# Designing an antibody Fv against a Beggiatoa acetyltransferase

Target sequence: MAFISVAEPDDLSRIQRLLIDCHLPFEDLTPAHLQRFWVVKQGLTCIASIGLEEWGDIGLLRSLAVRFPHRNNDLASELVDMAELYAKDQKLKALYLLTTTAVAFFSKRHYQLITRENFPEVLKQTAEFHSLCPATAVCMWKPL

Starting antibody Fv: VH: QVQLQQWGAGLLKPSETLSLTCGVYGEPINLYIWSWVRQPPGKRLEWIGEILPSIIKNYHPSLKSRVTISLDMSKNQFSLNLTSVTAADTAVYFCARNPDPFDDNHAPWGQGTLVTVSS VL: DIQMTQSPSFVSASVGDRVTITCRASQGIYGPPAWYQQKPGKAPKLVIYATDELESGVPSRFSGSGSGTEFTLTISSLQPEDFATYYCQHQGGRWSFGQGTKLEIK

In silico complex, binder last:
Amino acid sequence: MAFISVAEPDDLSRIQRLLIDCHLPFEDLTPAHLQRFWVVKQGLTCIASIGLEEWGDIGLLRSLAVRFPHRNNDLASELVDMAELYAKDQKLKALYLLTTTAVAFFSKRHYQLITRENFPEVLKQTAEFHSLCPATAVCMWKPL
Amino acid sequence: QVQLQQWGAGLLKPSETLSLTCGVYGEPINLYIWSWVRQPPGKRLEWIGEILPSIIKNYHPSLKSRVTISLDMSKNQFSLNLTSVTAADTAVYFCARNPDPFDDNHAPWGQGTLVTVSS
Amino acid sequence: DIQMTQSPSFVSASVGDRVTITCRASQGIYGPPAWYQQKPGKAPKLVIYATDELESGVPSRFSGSGSGTEFTLTISSLQPEDFATYYCQHQGGRWSFGQGTKLEIK
């Protein structure tokens, strides 16, 4: 049973290392982001993460990562569950995300595809949308 | 447990339409991205395009005007059409499932179909 | 689009040799390349997935590494059954394959 916790300020470099090792965007992370990050740690190593950016009454999921030896353990699902529960508690109306490789995973969790044109304008200003994710990334969303 | 089997005509004349079908066994096709790849004799693998059920089709820019990838949910199949073929389209064609980093990480390929376009 | 460039195009080596194949991406990539082995008349067989992870059934003499725009496949002690053409592949978004490296055993 993995223990999920909210990221602490000292976890910034550990989260960045996880994202680097998983080949995910990491350059825009700040200590302020970590208030909405959930992590799984094993000793001093971060083995999984998810982040949430709140934009008015909607959220952007980001930085979902799990290190290779742990990918068969439902950690990604548990992290998404945690972020969704938080988002519902905060009265967010929907969650959005961009992905190149995890479409099937999010589809099974009832995220639906949305075109880049129909992606919320406020989220188009994020570093994830604007510069960090490739233009070919698939946009998905789920009402809460 | 996912298996891909493919079929279609292997000998074409110039200007005809190449039509191949890939049957998916063991998983429903609506939750995954599916690709076609080809390999001309003695040349490298060339990605042709992909389909994501209902919404997104992406094609290699050099083939975009001639290629259609489509999906039949009732038969659990997806297909490739390539119009106006020439000898340059002679290749072994493969279907494949795109990998997913949080799901089964084994990305199956079909057995391959040699398509020859007469000169 | 990401272009993948392999080197060398051809390797002739002896059993027991260490062989390294390099793949360079045209820009930084998200998602590490996969490496495939292909023997004549066969579909490509996945060897390395997610940077340095061996596919099930692949001998431990195979390894992968790399970061940024440069990635390698290494065979630490070449065996006769390793004769094949090797391809790197970028898997994020649209797939892109390298030109291939044909490995022949002396």
């Amino acid at each position: 049973m993995a223990f999920i916790s909210v990221a602490e300020p000292d976890d910034l470099s550990r989260i960045q290392r996880l994202l680097i090792d998983c080949h995910l965007p990491f350059e825009d992370l700040t200590p302020a982001h970590l208030q909405r990050f959930w992590v799984v740690k094993q000793g001093l190593t971060c083995i999984a993460s998810i982040g949430l950016e709140e934009w008015g009454d909607i959220g952007l999921l980001r930085s979902l990562a799990v290190r290779f030896p742990h990918r068969n353990n439902d950690l990604a699902s548990e992290l998404v569950d945690m972020a969704e529960l938080y988002a519902k508690d905060q009265k967010l109306k929907a969650l959005y995300l961009l992905t190149t490789t995890a479409v099937a995973f999010f589809s099974k969790r009832h995220y639906q595809l949305i075109t880049r044109e129909n992606f919320p304008e406020v989220l188009k200003q994020t570093a994830e949308f604007h510069s960090l994710c490739p233009a070919t990334a698939v946009c998905m969303w789920k009402p809460l | 447990q996912v298996q891909l089997q493919q079929w279609g005509a292997g000998l074409l004349k110039p200007s005809e339409t190449l039509s191949l079908t890939c049957g998916v066994y063991g998983e429903p096709i609506n939750l995954y991205i599916w690709s076609w790849v080809r390999q001309p004799p003695g040349k490298r693998l060339e990605w042709i395009g992909e389909i994501l059920p209902s919404i997104i089709k992406n094609y290699h820019p050099s083939l975009k005007s001639r290629v259609t990838i489509s999906l039949d949910m009732s038969k659990n199949q997806f297909s490739l059409n390539l119009t106006s073929v020439t000898a340059a389209d002679t290749a072994v064609y493969f279907c494949a499932r795109n990998p997913d980093p949080f799901d089964d990480n084994h990305a199956p390929w079909g057995q391959g179909t040699l398509v020859t376009v007469s000169s | 689009d990401i272009q993948m460039t392999q080197s060398p195009s051809f390797v002739s080596a002896s059993v027991g040799d260490r062989v390294t194949i390099t793949c360079r991406a045209s820009q930084g990539i998200y998602g590490p390349p996969a490496w495939y082995q292909q023997k004549p008349g066969k579909a490509p067989k996945l060897v390395i997935y997610a940077t340095d992870e061996l596919e099930s059934g692949v001998p431990s003499r195979f390894s992968g590494s790399g970061s940024g725009t440069e990635f390698t496949l290494t065979i630490s002690s070449l065996q006769p059954e390793d004769f094949a053409t090797y391809y790197c592949q970028h898997q994020g978004g649209r797939w892109s394959f390298g030109q291939g490296t044909k490995l022949e055993i002396k």

The target is an acetyltransferase (N-acetylglutamate synthase) from Beggiatoa, possibly a single domain of it. The site includes helical residues A76, V103 to F105 and K108, along with loop residues such as H23, L64, V66, T100 to A102, L113 and P134. At the start, the heavy-chain CDRs lie on and around the helical part, while the light-chain CDRs face target H23, F68 and P134.

Every structure here, and every verdict on whether a change helps, hurts or leaves binding alone, comes from computation rather than measurement. Numbering is sequential along each chain. The parent sequence is the best design so far.

## Trial 1

Light-chain G93->P leaves predicted affinity about the same. The CDR-L3 glycine only grazes target T100, whereas the proline ring rests against T100 and T136. Elsewhere, light-chain P33 gains contact with target H23 and heavy-chain L52 loses target V103, so gains and losses may cancel. The parent sequence stays.

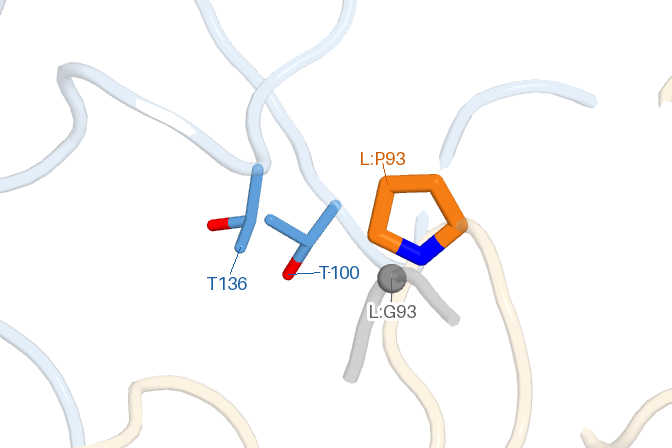
Light-chain G93->P beside target T100 and T136, with the old side chain gray, the new one orange and target residues blue. In every panel, a dashed line is a polar contact in that particular model; the text goes by what most predictions agree on, which may be fewer bonds.

## Trial 2

With heavy-chain L31->G, the design ranks level with the parent sequence and is not adopted. The CDR-H1 leucine packs against target K108, while glycine reaches that lysine through a backbone hydrogen bond. One interaction seems able to substitute for the other.

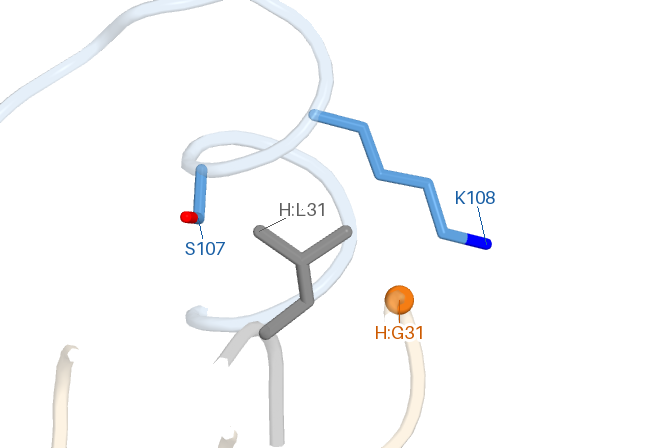
Heavy-chain L31->G near target S107 and K108.

## Trial 3

Heavy-chain I55->Y and F102->V together rank far worse and are dropped. In the parent sequence, I55 of CDR-H2 lies on target L113, and F102 of CDR-H3 occupies a hydrophobic pocket formed by target L64, V66, A76, A102 and F105. The variant has no reliably modelled arrangement. Valine may underfill the pocket, but the tyrosine could also be responsible.

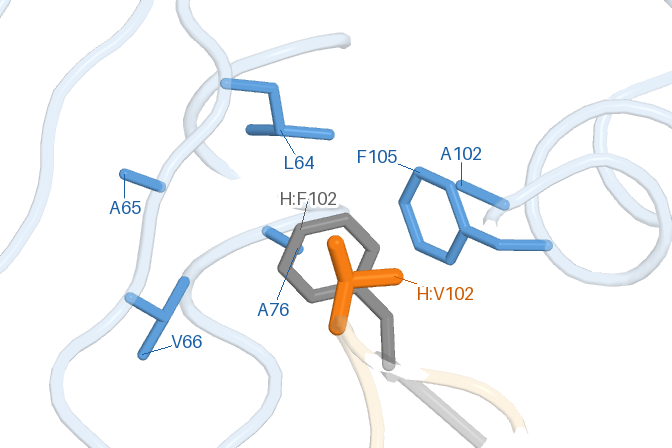
Heavy-chain F102->V among target L64, A65, V66, A76, A102 and F105.

## Trial 4

Heavy-chain I33->T is expected to give a weaker binder, so isoleucine stays. This CDR-H1 residue only brushes target V103, and the threonine variant cannot be placed with confidence. So light a contact hardly explains the loss; perhaps the larger, nonpolar side chain also supports neighboring binder loops.

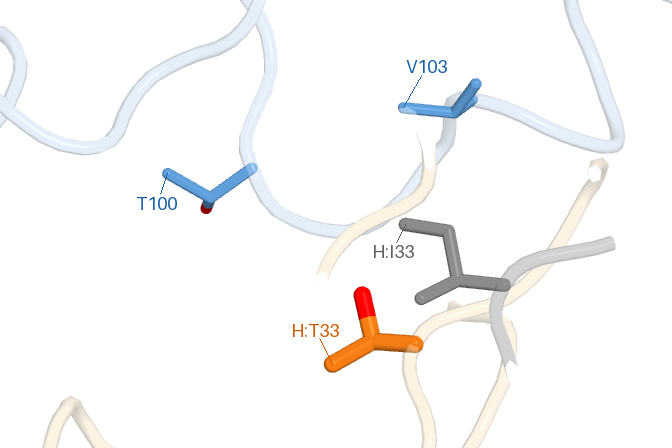
Heavy-chain I33->T near target T100 and V103.

## Trial 5

Combining heavy-chain Y32->G and F102->L with light-chain Y30->I makes predicted affinity far lower. Previously, heavy-chain Y32 skims target A104 and K108, and heavy-chain F102 fills its pocket. Light-chain Y30, in CDR-L1, lies against target L24, P25 and P134 and hydrogen-bonds to the backbone of target L132. With these aromatic rings removed together, no dependable complex emerges and no single change can be blamed. None is kept.

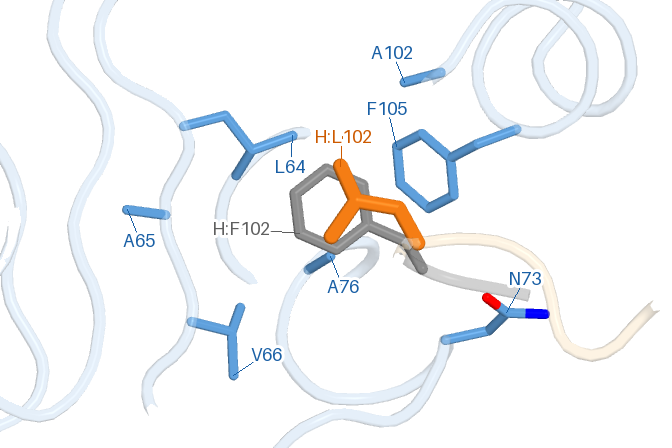
Heavy-chain F102->L with target L64, A65, V66, N73, A76, A102 and F105.

## Trial 6

Heavy-chain P101->I with light-chain G31->A and E53->Y is computed to be favorable, and this becomes the parent sequence. The CDR-H3 proline packs on target T101 and A102. Isoleucine packs on target R71 and T101 and forms a backbone-to-backbone hydrogen bond with T101. Unlike proline, it has an amide hydrogen to donate, which plausibly helps.

Light-chain A31 gives up glycine's backbone hydrogen bond to target H23 and only grazes H23 and T101. In CDR-L2, tyrosine lies on target F68, as glutamate did. Heavy-chain L31 also gains target S107, and heavy-chain D100 gains a hydrogen bond to the backbone of target V103. The credit belongs to the changes as a group.

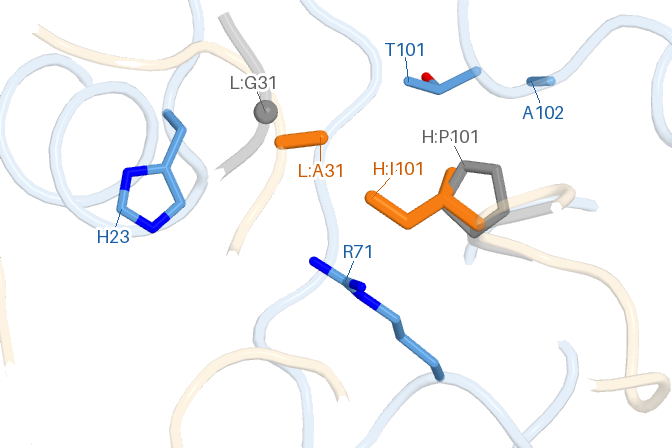
Heavy-chain P101->I and light-chain G31->A with target H23, R71, T101 and A102.

## Trial 7

Heavy-chain I56->L plus light-chain P32->R ranks far worse, and both are discarded. The CDR-H2 leucine reaches target L113, where isoleucine has no stable contact. The arginine retains proline's packing on target H23 and adds a hydrogen bond to target T100. Light-chain Y53 gains a hydrogen bond to target R71, while heavy-chain L31 loses target S107.

These mostly added contacts do not account for the outcome. One possibility is that proline holds CDR-L1 in a useful shape.

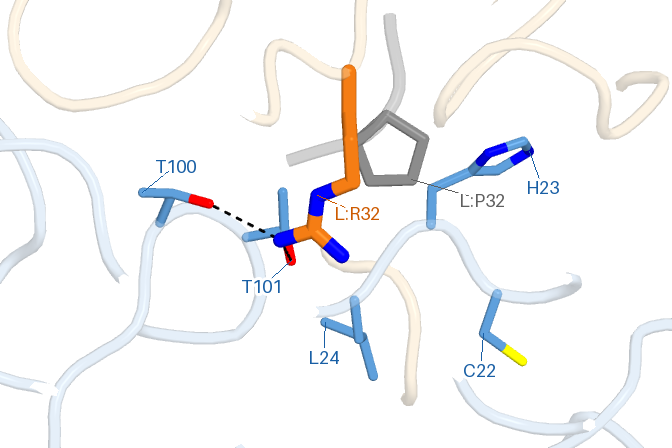
Light-chain P32->R near target C22, H23, L24, T100 and T101, with the old binder superimposed on the new pose.

## Trial 8

Light-chain G93->P, tried on the current parent sequence, gives higher predicted affinity and is carried forward. Glycine just reaches target T136, while proline again packs on T100 and T136. Heavy-chain I101 and D103 gain target F68 and A104, respectively, and light-chain I29 gains target H23. Heavy-chain L31 and I33 lose target S107 and V103, and light-chain Y30 loses target L24.

The same change is neutral in trial 1. Proline's added surface and rigidity apparently pay off only in a suitable background.

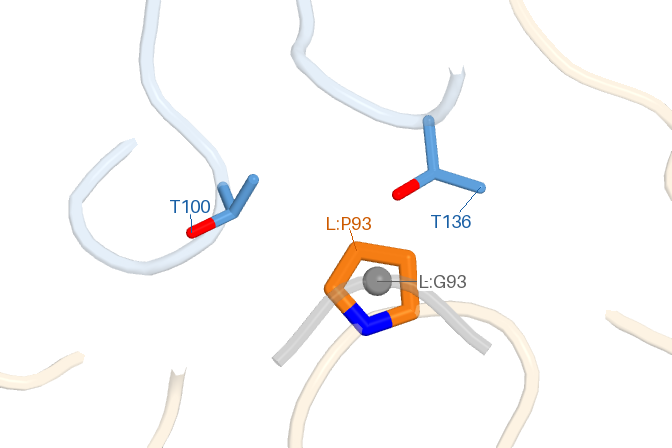
Light-chain G93->P against target T100 and T136.

## Trial 9

Light-chain Y30->F makes no clear difference to predicted affinity, and tyrosine is retained. Tyrosine packs on target T100 and P134, while phenylalanine keeps only P134. In this background the hydroxyl appears dispensable.

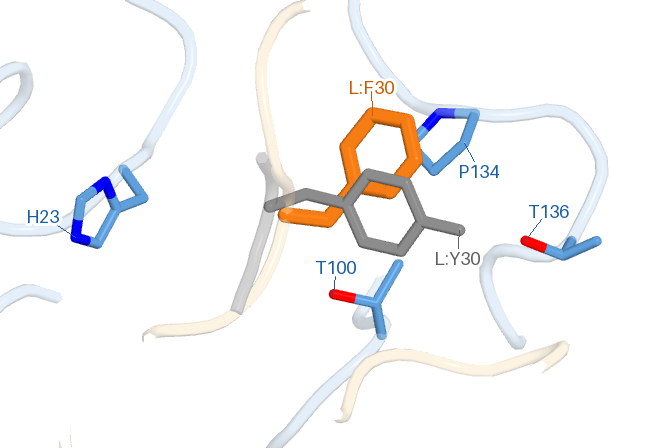
Light-chain Y30->F near target H23, T100, P134 and T136.

## Trial 10

Heavy-chain N105->P and light-chain Y53->V yield what is expected to be a stronger binder, the new parent sequence. The CDR-H3 asparagine packs on target F68, and the tyrosine on target F68 and P69. Neither replacement touches the target consistently. Heavy-chain I101 and light-chain P32 also leave target F68, and heavy-chain I55 leaves target I114.

The lost contacts do not explain the gain. Proline may stiffen CDR-H3, or valine may relieve crowding, but neither is tested alone.

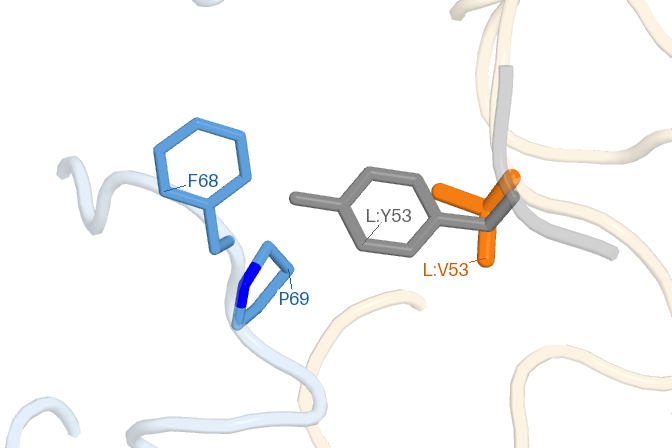
Light-chain Y53->V near target F68 and P69.

## Trial 11

The heavy-chain changes L52->M, I56->W and I101->L are computed to be unfavorable together and are set aside. In CDR-H2, methionine trades leucine's packing on target L113 and V138 for target V103, while tryptophan settles on V138, which I56 only grazes. Heavy-chain L101 keeps its packing and backbone hydrogen bond with target T101 but loses target P69. Light-chain F71 gains target H23. All the replacements are hydrophobic, so shape may matter more than greasiness here.

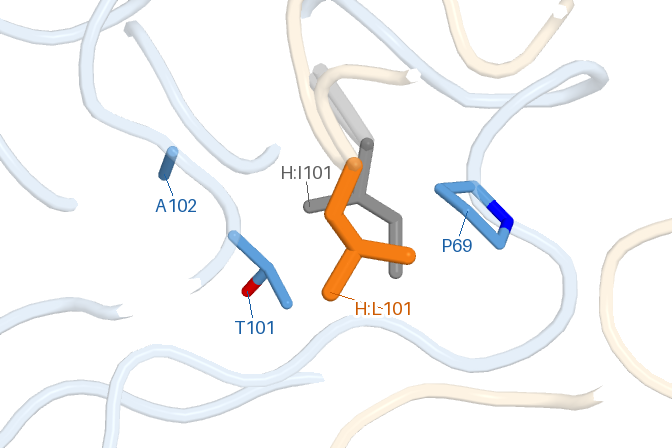
Heavy-chain I101->L with target P69, T101 and A102.

## Trial 12

Predicted affinity is far lower with heavy-chain D100->Y, which is rejected. This CDR-H3 aspartate packs on target A102, A104 and F105 and hydrogen-bonds to the backbone of target V103, A104 and F105. Those residues begin a helix, where exposed amide groups suit a small, negatively charged cap. Bulky, neutral tyrosine probably cannot do that job, and its variant has no trustworthy placement.

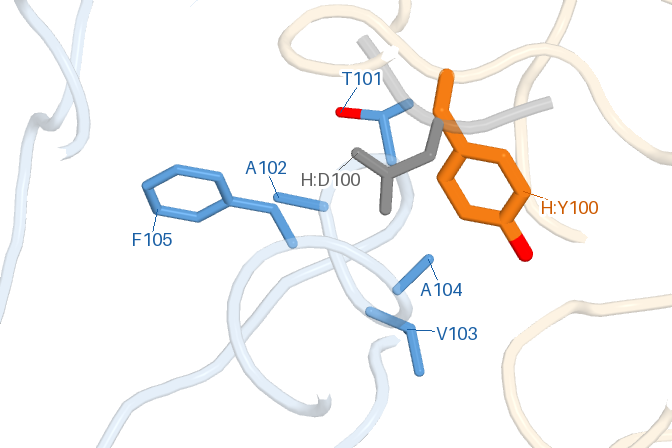
Heavy-chain D100->Y beside target T101, A102, V103, A104 and F105.

## Trial 13

Heavy-chain F102->L with light-chain A31->G and V53->N ranks worse, leaving the parent sequence in place. Leucine still contacts target L64, V66, A76, A102 and F105, but misses P69, which phenylalanine reaches. Light-chain position 31 grazes target T101 either way, and position 53 has no lasting contact either way. A less completely filled pocket is a plausible cause, though the light-chain changes may contribute.

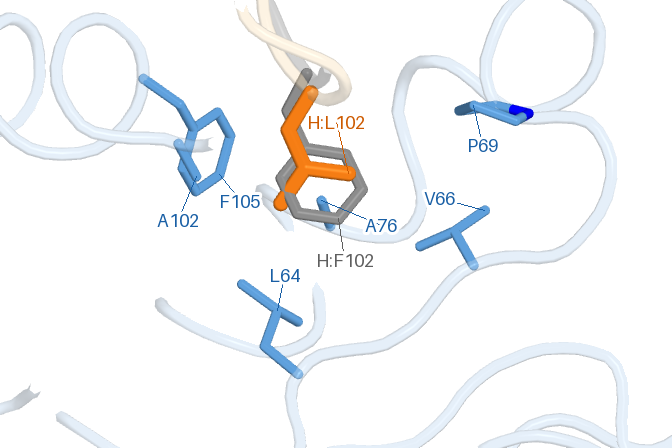
Heavy-chain F102->L among target L64, V66, P69, A76, A102 and F105.

## Trial 14

Heavy-chain I101->L and F102->W are expected to make a far weaker binder, and neither is kept. Leucine preserves the packing and backbone hydrogen bond with target T101. Both new residues lose target P69 and meet target R71. Tryptophan keeps the other pocket contacts and adds target A65, while light-chain P93 loses target T136. The larger ring may displace the binder, although the leucine is also present in the unfavorable trial 11.

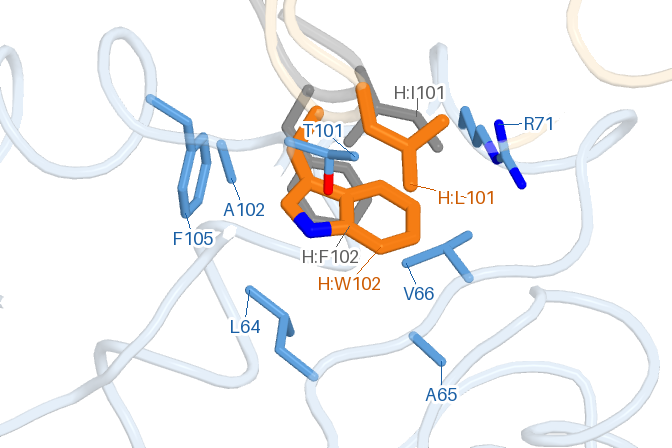
Heavy-chain F102->W and I101->L with target L64, A65, V66, R71, T101, A102 and F105.

## The final design and what the target wants

The best design comes from trial 10. It carries heavy-chain P101->I and N105->P and light-chain G31->A, E53->V and G93->P. It ranks far better than the start, and its interface is modelled with confidence.

Final sequence: VH: QVQLQQWGAGLLKPSETLSLTCGVYGEPINLYIWSWVRQPPGKRLEWIGEILPSIIKNYHPSLKSRVTISLDMSKNQFSLNLTSVTAADTAVYFCARNPDIFDDPHAPWGQGTLVTVSS VL: DIQMTQSPSFVSASVGDRVTITCRASQGIYAPPAWYQQKPGKAPKLVIYATDVLESGVPSRFSGSGSGTEFTLTISSLQPEDFATYYCQHQGPRWSFGQGTKLEIK

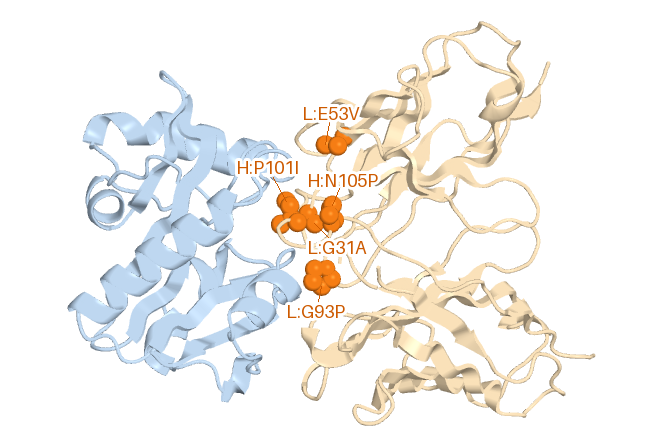
The final complex, with the target pale blue, the binder pale orange and side chains that differ from the start as orange spheres.

The predictions favor an interface centered on heavy-chain CDR-H3. D100 caps the helix beginning at target V103, I101 pairs its backbone with target T101, and F102 fills the pocket around target L64, V66, A76 and F105. Heavy-chain D103 adds a salt bridge to target K108.

Around this core, the predictions favor nonpolar heavy-chain I33 by target V103, with heavy-chain L52 and I55 retained against target L113. Light-chain P93 suits target T100 and T136 in the later background, and light-chain P32 rests on target H23. Either tyrosine or phenylalanine serves at light-chain position 30, beside target P134, in the background tested. Packing on target F68 appears unnecessary.

The clearest changes to avoid are heavy-chain D100->Y and I33->T, each computed to be unfavorable alone. Smaller or larger residues at heavy-chain 102, leucine at heavy-chain 101 and arginine at light-chain 32 are also suspect, though they are tested only in combinations. Overall, the predictions favor backbone hydrogen bonds and well-fitted side chains over simply adding contacts.